The zinc binding domain of a CopZ-related protein from Bacillales poses a problem of mixed chemistry. At the site addressed here, hydrophobic side chains lie among charged residues and exposed loop backbone, so a binder must cover nonpolar surface while compensating the polar groups it takes out of water.

Target sequence: MSDCCSTNVQEVSEKSGSELCPACKEKGKKVKVITLKSMLKPTILSTLNAGLTHYFCSTSKCDVVYFDTDEKKYLTSEVKVSVHQKNSSSDVPICYCFGWTKERIKQSVEEEYVPNPVEHIRENIKEHRCGCEVNNPQGSCCLANVTSYIKSLPK

Starting minibinder, 89 residues: MPTFSSKREAAEFLIERLEEAARLSGEAFYEAADYIAEVFKQYKSEEDARDLKRIIEAMEYGSGGSPGSSWYKENAKSNARFFIEELAQ

Folding the sequences together gives this model.
């Protein structure tokens, strides 16, 4: 079973093409088609061209979640889940596999890391219980996002 | 390896196998996921079959006692069902 945070078993270690989001013009991050297959709403999924390269747009004020090399866009309304980069609500997961929302992380920090979100995520990854490519809209490991969020909180 | 007179019959068969797989665990679950993907490959590309298998396998991800783990199992099952149903479209 693959460790989602290591992205092993991938021949997709190709250098990312610097492709700009058609809407916000920021550089997207390459994402595997399986992520879009998992995240797009059924009515949108039939329009997916799996043969193209796809990117994830992480810009917070941009409504585009994914785009392809033909500049087809997929918006927040076309994705099954709230994307935490686009939605500032505290009940949106930062770690989708294990349900760590901003609210839950804040509570953990206030309670002196009981439970500790980073340790919880690492333990589950070590036990091969993470599927970031199919559970996380960004298609990659959430650990850096969780760590960054914790660092952003008042001490 | 079964054969079907129509893509609709194949989709119906695979959905039943998916529901059965959702009640399995361990080796039996992964064997069921493989079987579903192999049958699906008769109608779709090898890449599509690998993606379906990966989506089915996600039903076992997130199972480590986390809040929301049942949601992600149901989401993975729903995704897999959607791709199978596309055969009948």
């Amino acid at each position: 079973m693959s460790d989602c945070c290591s992205t092993n078993v991938q021949e997709v270690s190709e250098k990312s093409g610097s492709e700009l989001c058609p809407a916000c013009k920021e550089k997207g991050k390459k994402v595997k088609v399986i992520t879009l297959k998992s995240m797009l709403k059924p009515t949108i999924l039939s329009t997916l061209n799996a043969g193209l390269t796809h990117y994830f747009c992480s810009t917070s004020k941009c409504d585009v979640v994914y785009f392809d090399t033909d500049e087809k866009k997929y918006l927040t309304s076309e994705v099954k889940v709230s994307v935490h980069q686009k939605n500032s609500s505290s009940d949106v997961p930062i770690c989708y596999c294990f349900g760590w929302t901003k609210e839950r992380i804040k509570q953990s920090v206030e309670e002196e890391y009981v439970p500790n979100p980073v340790e919880h995520i690492r333990e589950n990854i070590k036990e091969h219980r993470c599927g970031c490519e199919v559970n996380n809209p960004q298609g990659s490991c959430c650990l850096a996002n969780v760590t960054s969020y914790i660092k952003s909180l008042p001490k | 390896m079964p054969t079907f007179s129509s893509k609709r019959e194949a989709a119906e068969f695979l959905i039943e196998r998916l529901e059965e797989a959702a009640r399995l665990s361990g080796e039996a679950f992964y064997e069921a996921a493989d079987y579903i993907a192999e049958v699906f490959k008769q109608y779709k590309s090898e890449e599509d079959a690998r993606d379906l298998k990966r989506i089915i396998e996600a039903m076992e991800y997130g199972s480590g006692g986390s809040p929301g783990s049942s949601w992600y199992k149901e989401n993975a099952k729903s995704n897999a069902r959607f791709f199978i149903e596309e055969l009948a479209q």

All structures and outcomes below come from a structure prediction model, and none has been measured. Each trial mutates the parent, the best design up to that point, and is compared with it.

## Trial 1: F82I

F82I, in binder helix 4, is expected to hurt and is not kept. The parent's F82 rests against target P42, whereas the variant cannot be placed reliably on the target. A β-branched side chain may suit this helical position poorly, but there are no new contacts to test that idea.

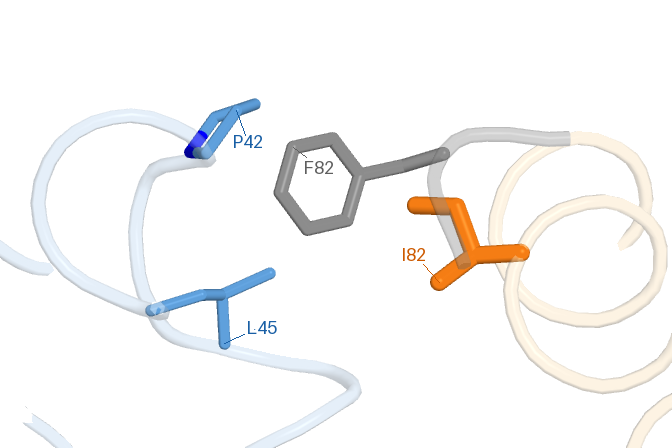
F82I near target P42 and L45, with the old side chain in gray, the new one in orange and target residues in blue. In every panel, a dashed line is a polar contact in that particular model; the text counts only contacts that most of the models share.

## Trial 2: D48Q

The calculation disfavors D48Q, in helix 3, and the parent stands. Binder D48 forms a salt bridge with target K37, which a neutral amide cannot reproduce. Losing that charge pair is a plausible cause, although the variant yields no dependable complex.

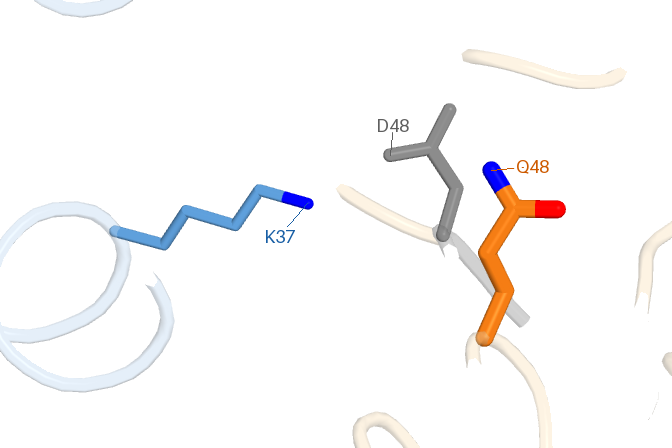
D48Q beside target K37.

## Trial 3: Y72Q

Y72Q, in helix 4, gives a much better predicted binder and becomes the parent. The tyrosine lies against target Y96 and C97 and hydrogen bonds to the Y96 backbone. Glutamine stays against C97, gains a backbone-to-backbone hydrogen bond with it, and also bonds to target N135 and the backbone of R129 and G131. Its amide, both donor and acceptor, probably matches these polar loops better than a phenol does.

Elsewhere, binder E86 and Q89 gain contacts with target S46 and P42, respectively, while binder P67 leaves target R104.

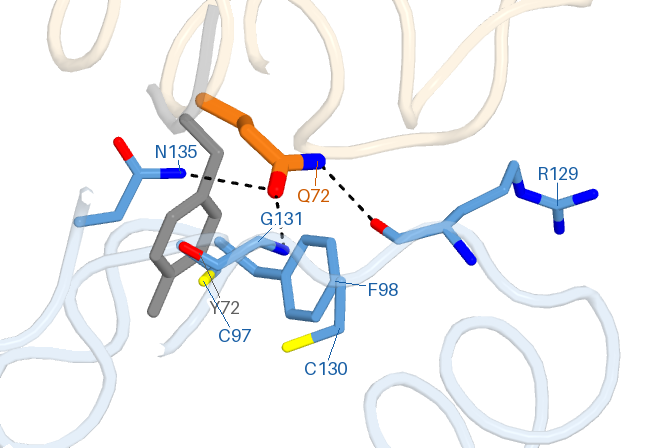
Y72Q among target C97, R129, G131 and N135, with the old binder laid onto the new pose.

## Trial 4: F83E

F83E, in helix 4, is strongly disfavored by the calculation and is dropped. Binder F83 sits against target K37 and L45, and with glutamate no trustworthy binding mode emerges. A carboxylate presumably cannot replace a broad ring against leucine and the aliphatic stem of lysine.

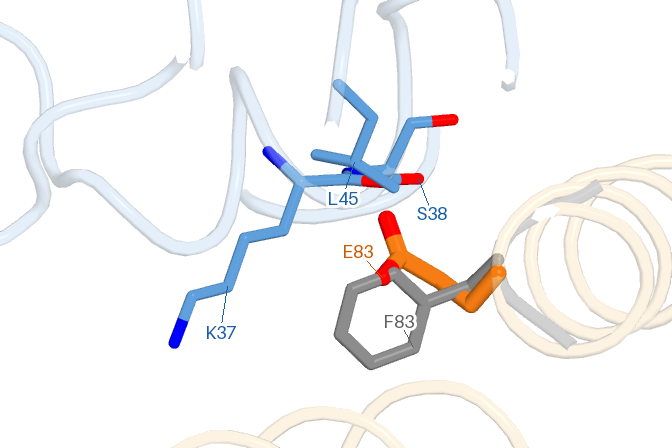
F83E near target K37, S38 and L45, with the variant laid onto the parent's pose.

## Trial 5: D51E

A far poorer predicted binder results from D51E, in helix 3, so aspartate stays. Binder D51 touches target I34 and K37 and forms a salt bridge with the latter, while the variant's placement is uncertain. Because the charge is conserved, the extra methylene is the likely problem, suggesting a tight geometric fit.

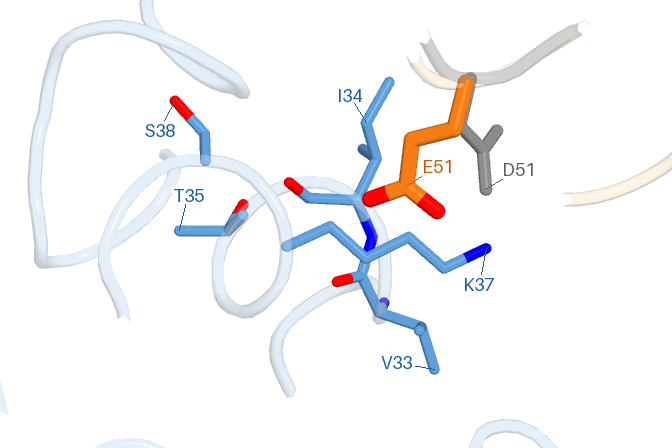
D51E near target I34, K37 and S38, with the variant laid onto the parent's pose.

## Trial 6: F83L

F83L is expected to hurt greatly and is rejected. Where phenylalanine contacts target K37 and L45, leucine only grazes L45, and the binder shifts. Binder I55 loses target S38 and V134, binder W71 trades target P93 for V81, and binder A58 and N79 gain contacts with target V134 and the S38 backbone, respectively. Hydrophobicity alone appears insufficient without the ring's size and shape.

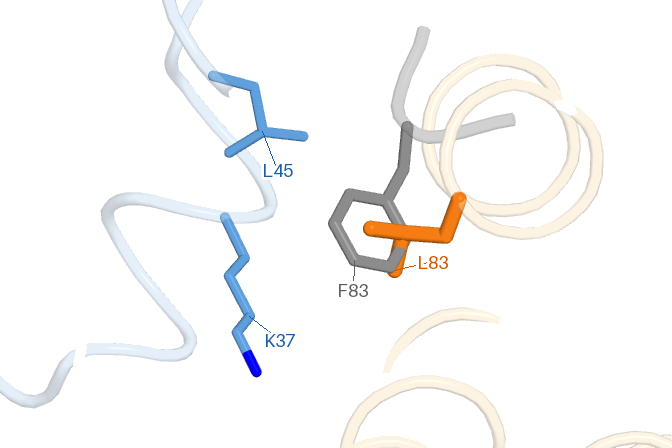
F83L beside target K37 and L45.

## Trial 7: R54F

The calculation strongly disfavors R54F, in helix 3, leaving the parent unchanged. Arginine lies along target I34 and pairs with target E133, whereas phenylalanine contacts target V134 instead. Farther away, binder E85 and Q89 lose target P42, and binder E86 loses target S46. The rigid ring may be unable to follow the path of a flexible, basic side chain.

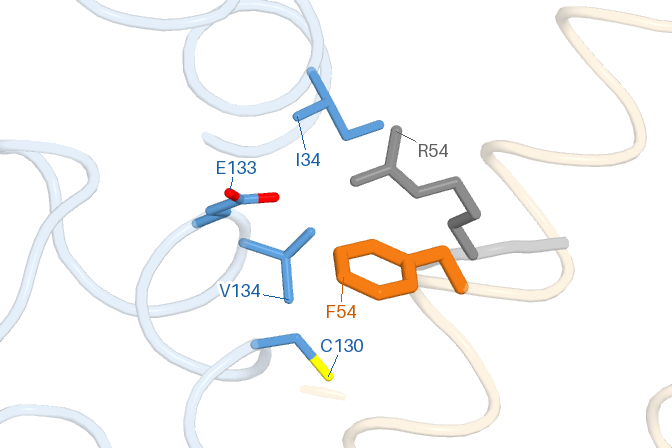
R54F with target I34, C130, E133 and V134.

## Trial 8: E86A

E86A, in helix 4, is expected to help and is carried forward. Glutamate touches target P42, L45 and S46 without forming a salt bridge, and alanine retains only L45. The gain may come from removing an unpaired charge from a largely nonpolar patch, or from alanine's high helix propensity.

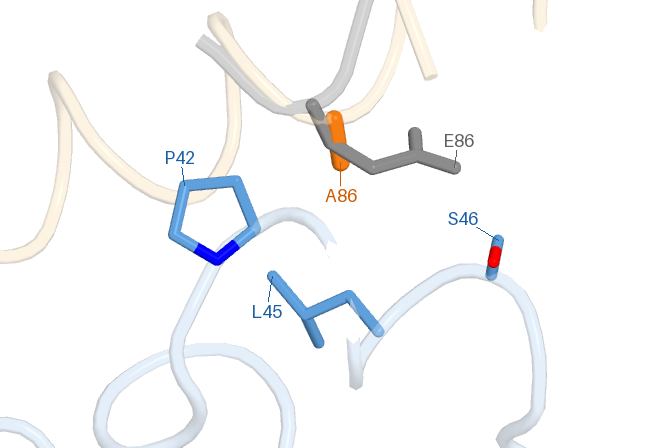
E86A facing target P42, L45 and S46.

## Trial 9: R54F

On the parent that now carries A86, R54F again gives a much poorer predicted binder and is discarded. Contacts with target I34 and E133 once more give way to V134. Binder S66 gains a hydrogen bond to target H120, and binder N79 loses its packing against target S38. These peripheral changes differ from those in trial 7, which points to the local exchange as the cause.

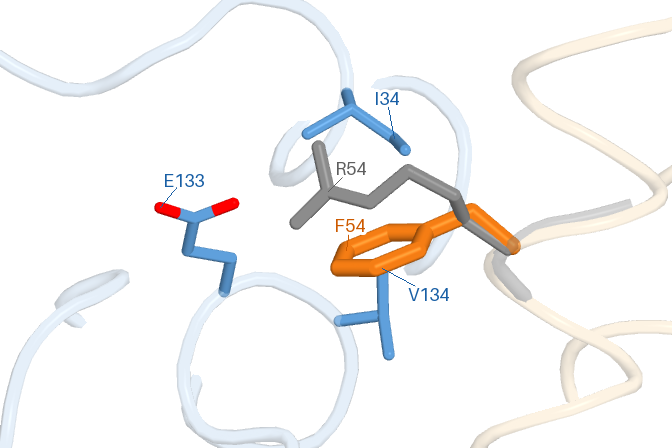
R54F with target I34, E133 and V134.

## Trial 10: Q89N

Q89N, at the binder's C terminus, is heavily disfavored by the calculation and is not adopted. Glutamine lies across target P42 and T43, while the shorter asparagine hydrogen bonds to the P42 backbone. Lost reach may matter, though the contacts do not readily explain so large an effect.

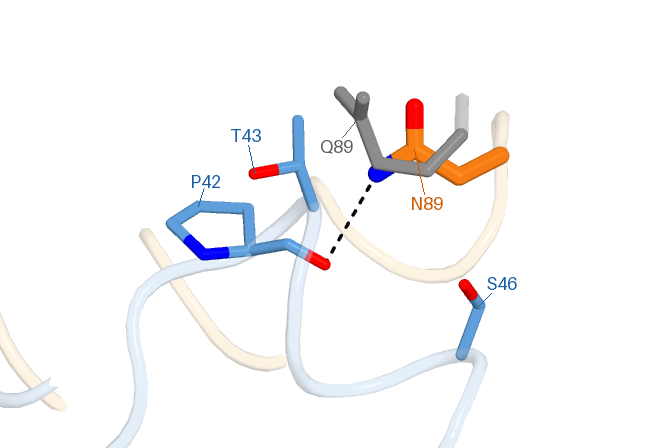
Q89N near target P42, T43 and S46.

## Trial 11: F82D

The calculation favors F82D, which joins the parent. Phenylalanine here contacts target P42 and K80. Aspartate keeps both and adds a salt bridge to K80, which also gains a hydrogen bond from binder S78. Pairing with this lysine, which isoleucine could not offer in trial 1, probably accounts for the benefit.

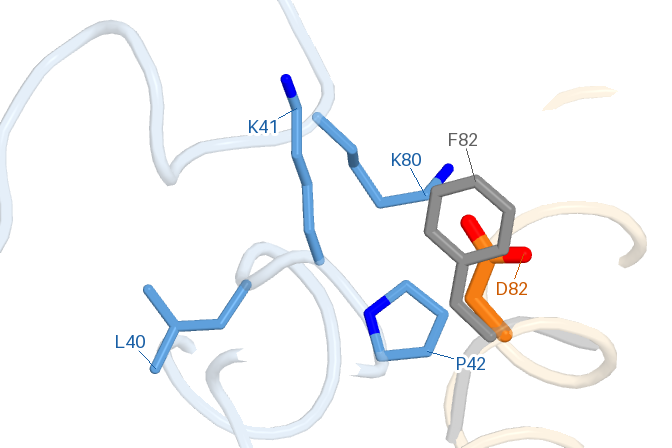
F82D with target L40, K41, P42 and K80.

## Trial 12: R54K

R54K leaves predicted binding about the same, and arginine is retained. Lysine preserves the contact with target I34 but lacks the salt bridge to target E133. That bridge therefore seems dispensable, and the R54F penalty more likely reflects lost I34 packing, lost positive charge or the ring's bulk.

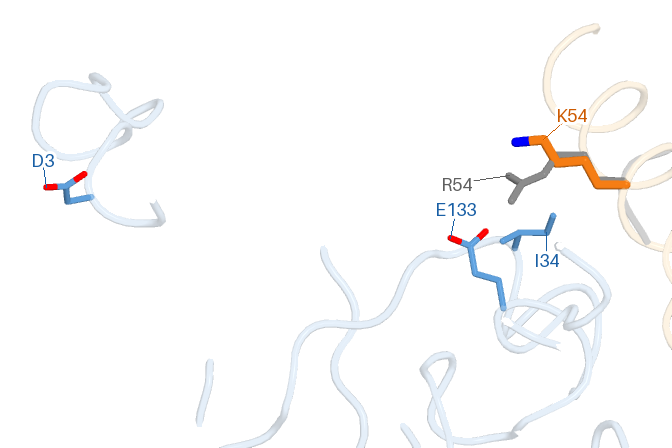
R54K with target D3, I34 and E133.

## Trial 13: S66A

S66A, in the loop between helices 3 and 4, is essentially neutral in the calculation, so the parent keeps serine. Binder S66 touches target H120 and hydrogen bonds to target N124, whereas alanine makes a backbone-to-backbone hydrogen bond with target F98. One interaction may offset the other.

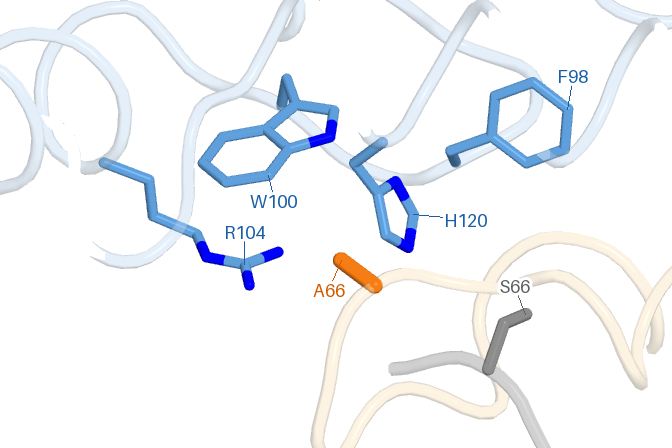
S66A near target F98, W100, R104 and H120, with the old binder laid onto the new pose.

## Trial 14: F83D

F83D is expected to hurt severely and is set aside. Aspartate scarcely reaches target K37 and L45, both of which the ring contacts. Binder S78 and N79 lose hydrogen bonds to target K80 and S38, respectively, and binder E85 loses target P42. The phenyl ring may thus help seat much of helix 4.

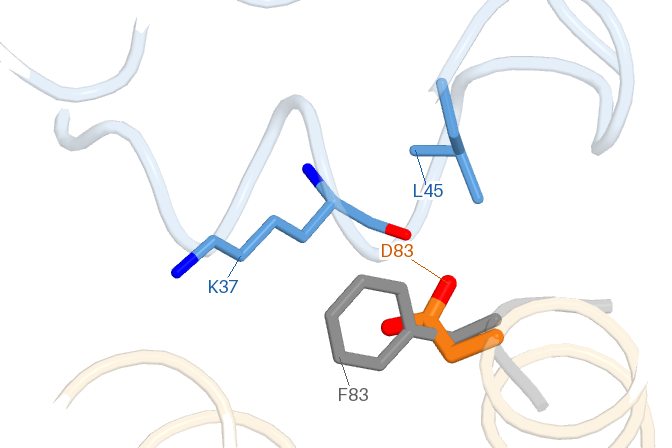
F83D beside target K37 and L45.

## Trial 15: W71Y

Predicted binding changes little with W71Y, in helix 4, and tryptophan remains. Binder W71 covers target P93, F98 and G99 and hydrogen bonds to the target Y96 backbone. Tyrosine covers target C97, F98 and G99 without that bond, suggesting that either aromatic ring can serve.

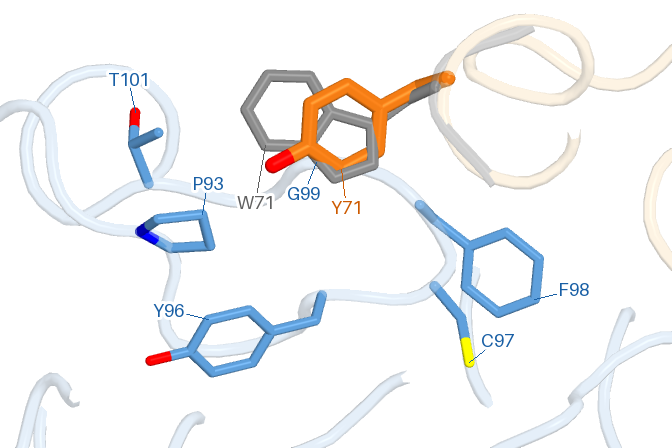
W71Y against target P93, Y96, C97, F98 and G99.

## The final design and the target's preferences

The best design is Y72Q+F82D+E86A, a far better predicted binder than the start, and its interface is modelled with confidence.

Final sequence: MPTFSSKREAAEFLIERLEEAARLSGEAFYEAADYIAEVFKQYKSEEDARDLKRIIEAMEYGSGGSPGSSWQKENAKSNARDFIEALAQ

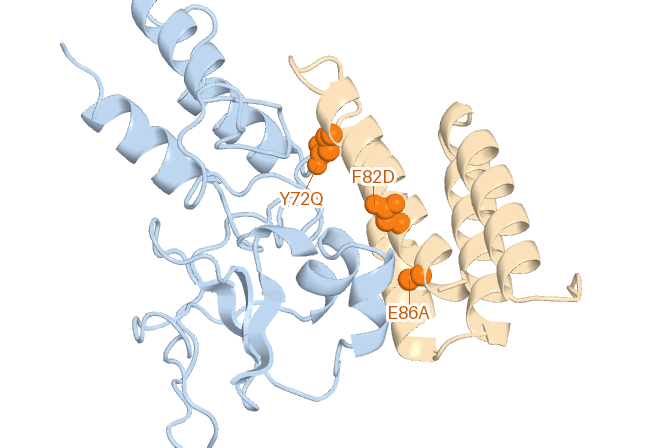
The final complex, with the target in pale blue, the binder in pale orange and the side chains of Y72Q+F82D+E86A as orange spheres.

On binder helix 3, the predictions favor aspartates at 48 and 51 paired with target K37, and arginine or lysine at 54 along target I34. On helix 4, they favor glutamine at 72 to hydrogen bond with the target's loops, aspartate at 82 to pair with target K80, phenylalanine at 83 against target K37 and L45, and alanine over glutamate at 86. Binder Q89 extends the interface over target P42 and T43. Binder positions 66 and 71 are more permissive, accepting alanine and tyrosine, respectively.

The predictions argue against a neutral amide at binder position 48, phenylalanine at 54, isoleucine at 82, and acidic or smaller aliphatic residues at 83. They also call for care with side-chain length, since one methylene more at 51 or one fewer at 89 carries a large computed penalty.